Our target is a DUF3168 domain-containing protein from Bacteria, and the sequence we work with may be just one domain of it. The site is mostly the face of a beta sheet. Apolar side chains such as F49, V76, F125 and V133 sit there beside two arginines, R51 and R72, with a loop running from E36 to P45 along one edge. Every structure here is computed, and so is every outcome: each effect comes from comparing how a prediction model rates the interface before and after the edit. Nothing has been measured, and whether any of these designs really binds is unknown.

The target's sequence: MPAPNLAELYQTLRTAILGNAGVVALLSSNTAVYQEVSAVVRIEPPAVFLRIVAENAQTQITALGKWRPALRLTIVAQSADRCRAIEAALQAVLDIPRTVGSPLTGATLRIESLEQVDAIEGGSFLSADQSTVTTLETIWNCSVRAV

The binder is a minibinder of 63 residues, and this is where it starts: MNLEKMTPEELIELGYELAKEKTPKSSREVYQIIFFMIFNFPDDFDDEELEELLEASDIRYQN

A model of the two together, with the target as the first chain:
Amino acid sequence: MPAPNLAELYQTLRTAILGNAGVVALLSSNTAVYQEVSAVVRIEPPAVFLRIVAENAQTQITALGKWRPALRLTIVAQSADRCRAIEAALQAVLDIPRTVGSPLTGATLRIESLEQVDAIEGGSFLSADQSTVTTLETIWNCSVRAV
Amino acid sequence: MNLEKMTPEELIELGYELAKEKTPKSSREVYQIIFFMIFNFPDDFDDEELEELLEASDIRYQN
């Protein structure tokens, strides 16, 4: 059984998000989806952090190469209202119920379902440049199959 | 959490203490600390330090 390709999964999701004009219009740039936090690359809100909370799904699903990661998409923006607008735009792109699907695909994987299961407001603080930063954490269940 | 009154060293220490709990709440609190540090103390950390803390806070989410 091949190991899950986390880099490909991230890029598949990132491409889907940044390929949607409705989402990009709400972000600071057409590159504002990140998987790594960085002190060197100064992130300008609004932005999305996408982290794959991986587990070894292959030990749970013999022979099929199926994998069920959780995704943590953290929205960072200037207000709670802006975070919720971005959340709604992400839902429009990413919410792929298992029974109805336009599966997102990469070169060697297919995302068969993607469903938001939680949203938690992270509060607000002032950044060093005196702008307000507000976070909204969304948790998604993802089902991925090797192709 | 009253992050505005904490030094970078205190923020890191609190982050690792919270990461030990391995709960959804503590993991979210670690993220709040990380984003606070990125936007307020970017010169006091490098990317590897931030990623190590983030990895320490990872938990398995239940379906």

In the starting model, helix 2 of the binder lies on the sheet, with F35 and F39 among its apolar contacts. Helix 3 runs beside the target's edge loop, and the tail places Y61 near V53, A70 and I139 of the target. We try edits in turn, each on the best design so far, which I'll call the template.

Trial 1. If the binder takes on R28→Q, L54→T and Y61→R together, its engagement with the target will likely be impaired. The template stays as it is. Y61 packs on the target's V53, A70 and I139 and hydrogen-bonds to its R72. R61 keeps only I139 and ends up close to R72, so like charges probably repel. Q28 loses R28's contact with the target's E137 but keeps I120 and gains a hydrogen bond to the backbone of E121. T54 still packs on the target's R51. With three edits at once, we can't divide the blame.

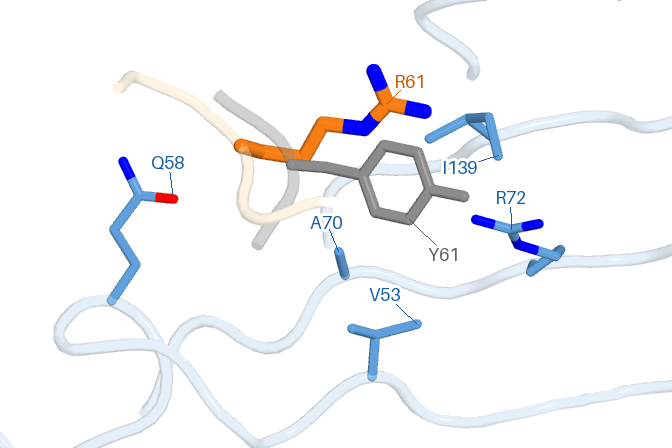
Close-up of Y61→R near target residues V53, Q58, A70, R72 and I139, with the old side chain in gray, the new one in orange and the target's residues in blue. The close-ups each come from a single predicted structure, whose polar contacts are dashed; the text follows the consensus of the predictions, so the two can differ.

Trial 2. L54→T alone, when placed in the template, favorably shifts predicted binding to the target. It is carried forward. Position 54 sits on helix 3, and both the old leucine and the new threonine pack on the target's R51. Elsewhere, the binder's F35 now reaches the target's V37, and L50 reaches A39, though E51 sits near the target's E36, a like charge. The contact at 54 itself hardly changes, so the contacts only partly explain the gain.

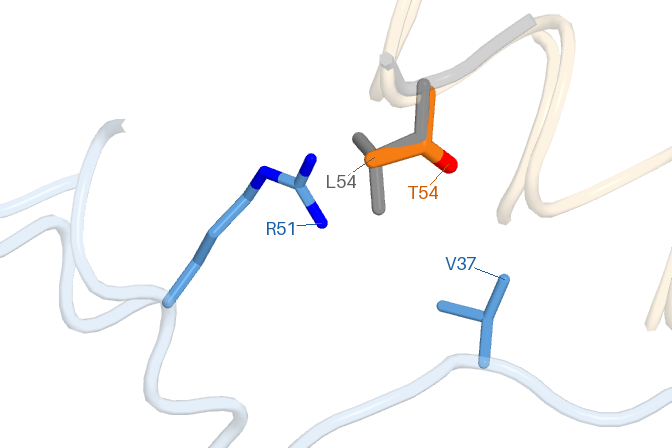
Close-up of L54→T near target residues V37 and R51.

Trial 3. Let's talk about F35→L, N40→T and D47→K. The model expects this set to hurt binding to the target badly, and the template stays. F35 is in the middle of helix 2, packed on the target's V37, F49, T74, V76, F125 and T135; L35 keeps only F49. N40's side chain hydrogen-bonds to the backbone of L126 and A128, while T40 just grazes that stretch. D47 gives up its hydrogen bonds to S38 and to the backbone of A39, and K47 merely packs on S38. Leucine is smaller than phenylalanine and has no ring, which may explain the emptier contact at 35, but the three effects aren't separated.

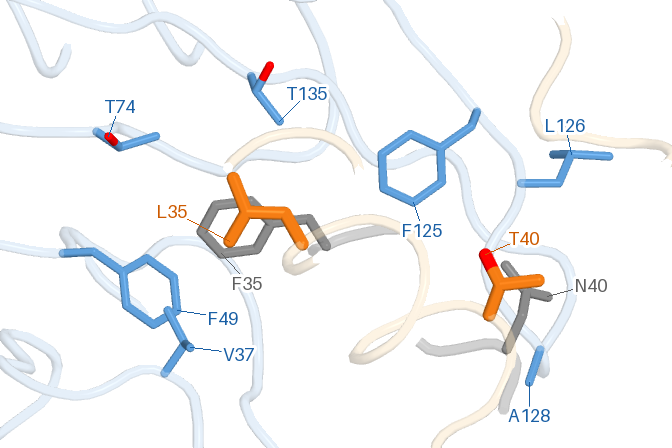
Close-up of F35→L and N40→T near target residues V37, F49, T74, F125, L126, A128 and T135.

Trial 4. Here's the takeaway for F39→L with D47→E: binding is predicted to deteriorate sharply. We keep the template. There, F39 packs on the target's P45, V76, F125, S127 and V133, and its backbone pairs with that of A128. D47 holds S38 and the backbone of A39 by hydrogen bonds. With both edits in, the model no longer settles on a reliable placement, so there are no new contacts to read. Leucine probably fills less of the space around F125 than the aromatic ring does, but D47→E could share the blame.

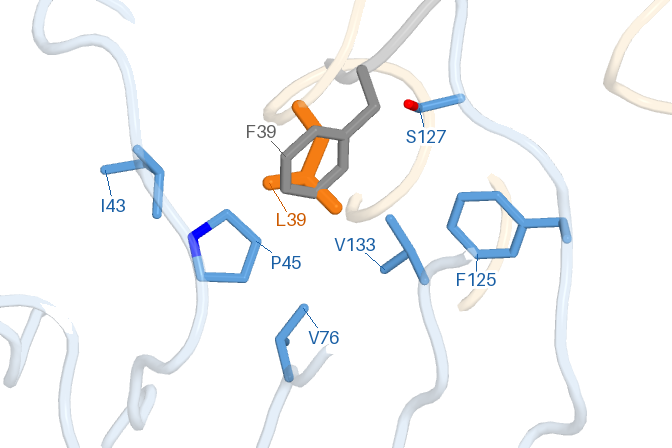
Close-up of F39→L near target residues I43, P45, V76, F125, S127 and V133.

Trial 5. The model says Y31→Q and R60→G together weaken the interface with the target, so the template is unchanged. Y31, on helix 2, packs on the target's R72 and T74. Q31 hydrogen-bonds to both instead. R60 only brushes E55 and N56, and G60 touches nothing steadily. Meanwhile the binder's S27 loses its hydrogen bonds to R72, and F35 loses F125, although D58 gains a salt bridge with R72. Glutamine has no ring to lay against the arginine, and its new hydrogen bonds may not make up for that.

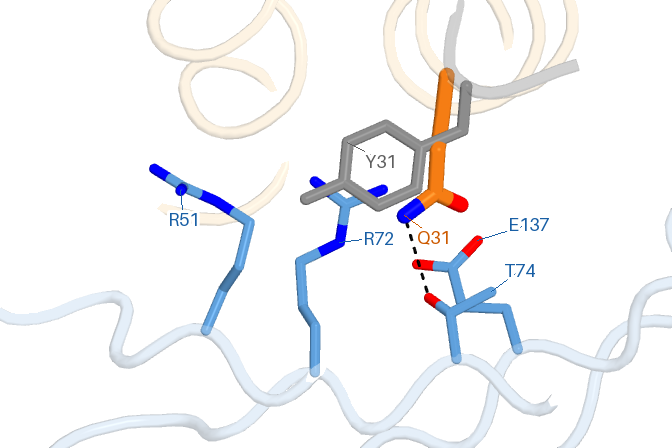
Close-up of Y31→Q near target residues R51, R72, T74 and E137.

Trial 6. Consider Y31→D, F35→Y and F39→L, which as a set tend to worsen predicted binding by a wide margin. Nothing is carried forward. All three positions face the sheet from helix 2: 31 by the target's R72 and T74, 35 over F49 and V76, 39 over P45 and V133. Again the model can't place the binder dependably, so we have only the lost contacts to go on. One possible cause is that Y35 brings a polar hydroxyl into a largely apolar pocket, but nothing here isolates it.

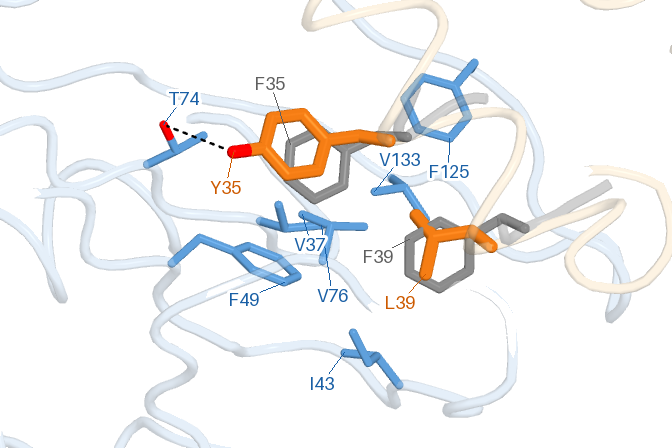
Close-up of F39→L and F35→Y near target residues V37, I43, F49, T74, V76, F125 and V133.

Trial 7. If the binder takes on Y61→M, its engagement with the target will likely be impaired. The template stands. This is a single edit, so the result belongs to position 61. The tyrosine packs on the target's V53, A70 and I139, and its backbone hydrogen-bonds to N56. The methionine keeps that backbone bond but loses all the side-chain packing. Methionine is apolar too, so the aromatic ring itself seems to matter here.

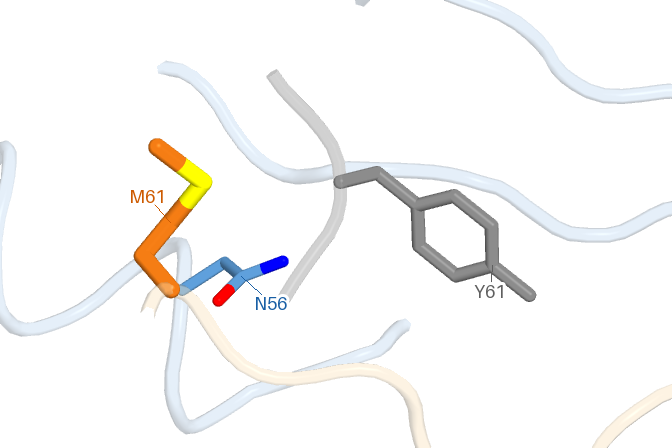
Close-up of Y61→M near target residue N56, with the old binder laid onto the new pose.

Trial 8. Q32→R, L50→M and Y61→R, when placed in the template, unfavorably shift predicted binding to the target. We don't carry them on. Q32's side chain hydrogen-bonds to the backbone of the target's G122, whereas R32 scarcely meets that glycine. M50 keeps V37 and S38 but loses A39. R61 finds no lasting partner at all. S27 also loses its hydrogen bonds to R72. A positive charge at 61 probably has little to gain near the target's R72, though the other two edits may contribute.

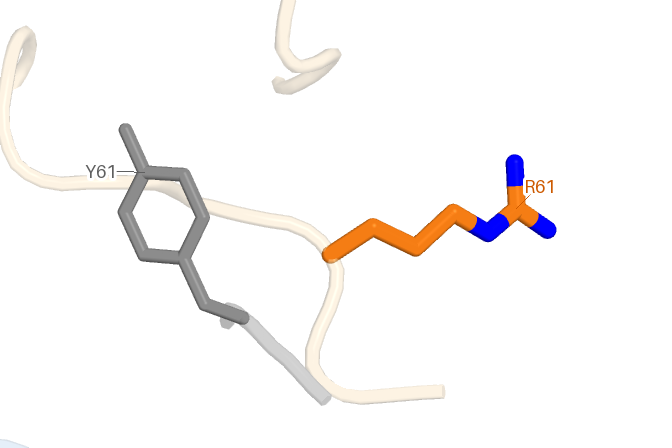
Close-up of Y61→R with the old binder laid onto the new pose, where no target residue is close enough to be drawn.

Trial 9. Let's talk about L50→F and D58→L. Together they are predicted to hurt binding to the target severely, and the template remains. L50, on helix 3, packs on the edge loop's V37, S38 and A39; F50 holds only V37. D58 makes a salt bridge with the target's R51, which L58 replaces with plain packing, while the binder's E55 picks up a salt bridge to R51. The whole pose shifts, and Q32 loses G122. Phenylalanine may be too bulky for the space leucine occupies, but the pair can't be untangled.

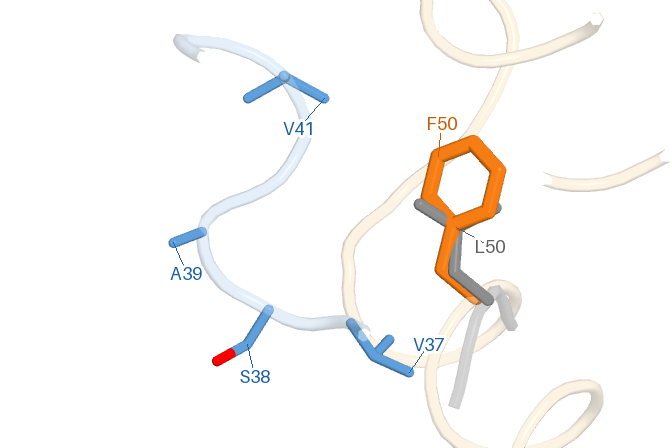
Close-up of L50→F near target residues V37, S38, A39 and V41.

Trial 10. Here's the takeaway for S27→T and Q32→E: binding is expected to deteriorate. Neither is kept. S27 hydrogen-bonds to the target's R72 through both its side chain and its backbone, while T27 only packs against it. Q32 loses its hold on G122, and E32 just skims G123 and F125. Some contacts appear in exchange, including a salt bridge from the binder's D58 to R72. A negative charge at 32 may sit poorly near the target's E121 and E137.

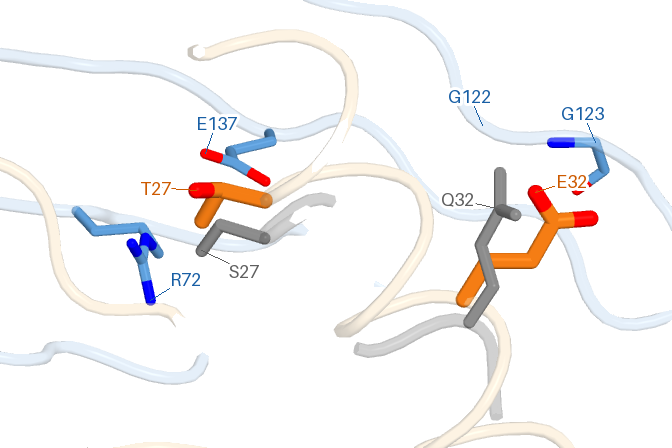
Close-up of Q32→E and S27→T near target residues R72, G122, G123 and E137.

Trial 11. The model says Q32→D and F36→W, taken together, greatly weaken the interface with the target. The template holds its place. D32 still packs on G122 and now hydrogen-bonds to the backbone of G123. W36 packs on the target's F125, just as F36 does. The damage shows next door: F35 loses F125, and F39 loses S127 and its backbone pairing with A128. Tryptophan's extra bulk may push these neighbors away, but D32 isn't ruled out.

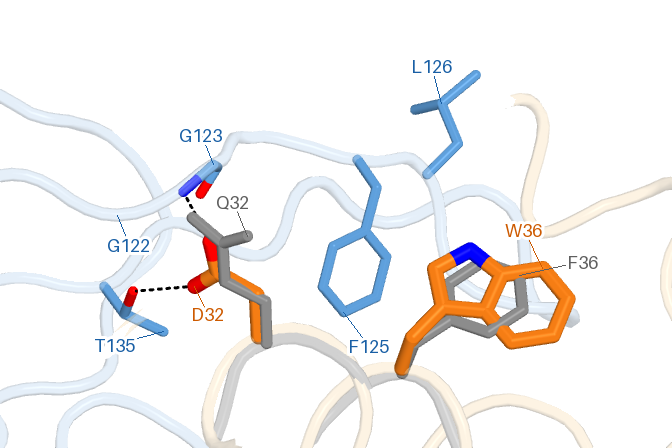
Close-up of Q32→D and F36→W near target residues G122, G123, F125, L126 and T135.

Trial 12. Consider S27→D, Q32→N and F36→I, a set that tends to worsen predicted binding, and by a lot. The template carries on unedited. In it, S27 bonds to the target's R72, Q32 to the backbone of G122, and F36 packs on F125. The edited binder has no pose the model trusts, so the new contacts are unknown. Isoleucine has no ring to set against F125, which may be part of the story.

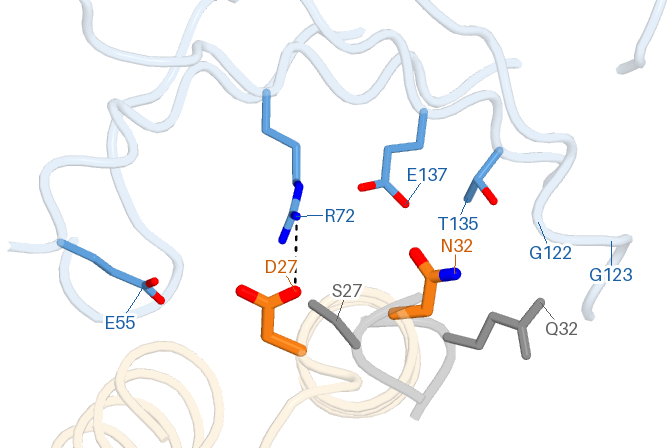
Close-up of Q32→N and S27→D near target residues E55, R72, G122, G123, T135 and E137.

Trial 13. If the binder takes on Y31→H and N40→V, its engagement with the target will likely be enhanced. Both edits go into the template. H31 still packs on the target's R72 and adds hydrogen bonds to R72 and E137. V40 gives up N40's hydrogen bonds to the backbone of L126 and A128 and packs on F125 instead. S27 loses its bonds to R72, yet the result still improves. An apolar valine plausibly suits the aromatic F125, but the two edits share the credit.

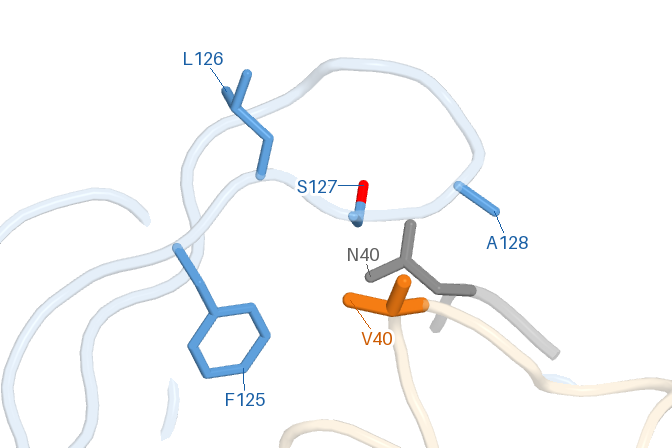
Close-up of N40→V near target residues F125, L126, S127 and A128.

Trial 14. F36→Y, D47→L and Q62→L, when placed in the template, favorably shift predicted binding to the target. All three are carried forward. Y36 packs on F125 as the phenylalanine did. L47 swaps D47's hydrogen bonds for packing on the target's V37, S38 and A39. Position 62 has little contact either way. The binder's I34 and I38 both lose V37, so there is a cost. Leucine's apolar side chain probably suits V37 and A39, though the gain belongs to the set.

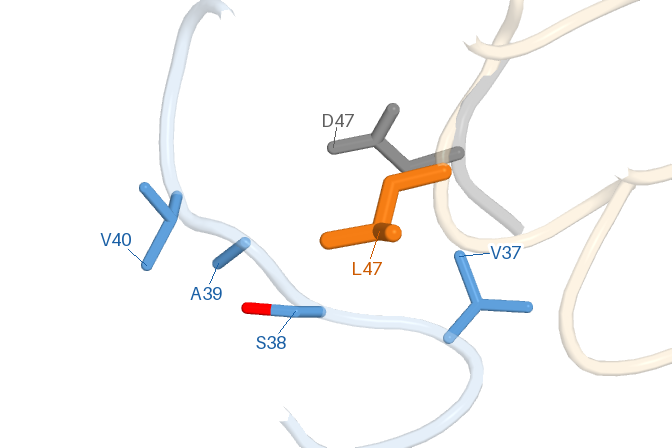
Close-up of D47→L near target residues V37, S38, A39 and V40.

Trial 15. Let's talk about S26→A, F35→M and M37→L. The prediction is that they hurt binding to the target, and by a large margin, so the template stays. Positions 26 and 37 have no steady target contact before or after. At 35, the phenylalanine packs on E36, F49, T74 and V76, and the methionine keeps only F49 and T74. H31 also loses its hydrogen bonds to R72 and E137. The missing ring at 35 is the likeliest cause, but the edits were not tried apart.

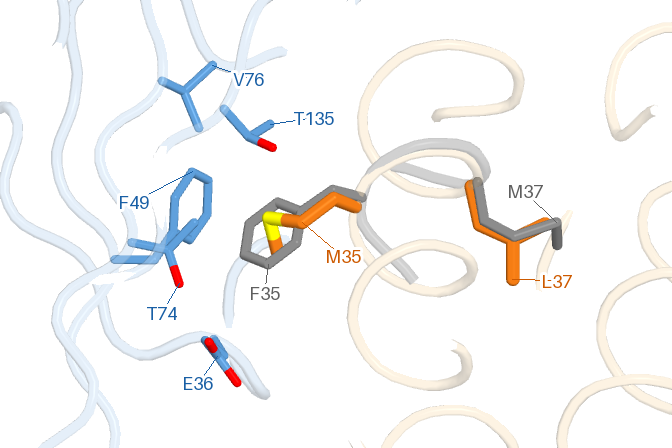
Close-up of F35→M and M37→L near target residues E36, F49, T74, V76 and T135.

Trial 16. Here's the takeaway for L50→I: binding is predicted to hold steady. The template keeps its leucine. I50 trades the target's V37 for E36, while the binder's E51 picks up V37 and L47 lets go of A39. Both side chains are apolar and similar in size, which fits a result this level.

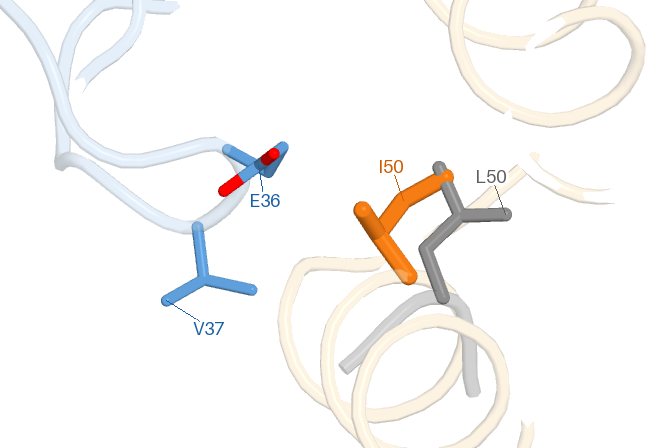
Close-up of L50→I near target residues E36 and V37.

So the best design is the template as trial 14 left it, carrying Y31→H, F36→Y, N40→V, D47→L, L54→T and Q62→L. It is predicted to be far better than the start, with a confidently modelled interface: MNLEKMTPEELIELGYELAKEKTPKSSREVHQIIFYMIFVFPDDFDLEELEELTEASDIRYLN

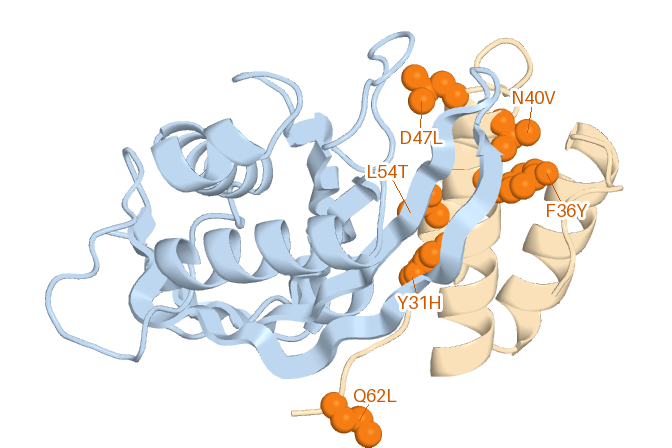
The whole final complex, with the target in pale blue, the binder in pale orange and the side chains that differ from the start as orange spheres.

What does this target want from a binder? The predictions favor an aromatic core on helix 2. Keep phenylalanine at 35 and 39, over the target's F49, V76, F125 and V133. Leucine, methionine and tyrosine at 35, and leucine at 39, all appear in sets that fare far worse, though never alone. At 36, phenylalanine and tyrosine both serve against F125, while tryptophan and isoleucine appear only in poor sets.

At 61, keep tyrosine for V53, A70 and I139. Methionine fails there by itself, and arginine does poorly in both of its sets. At 31, histidine looks good beside R72 and E137, while glutamine and aspartate come with losses. Keep glutamine at 32, since no replacement tried there comes with a gain.

Along the edge loop, the predictions favor apolar side chains: leucine at 47, and leucine or isoleucine at 50. Valine at 40 suits F125, with its credit shared. Threonine at 54 is the one gain we can pin to a single edit. Keep the acid at 58 opposite R51, with the caution that its loss was tried only alongside a change at 50. Above all, avoid trimming the aromatic rings that cover the sheet, and avoid placing positive charge beside R72.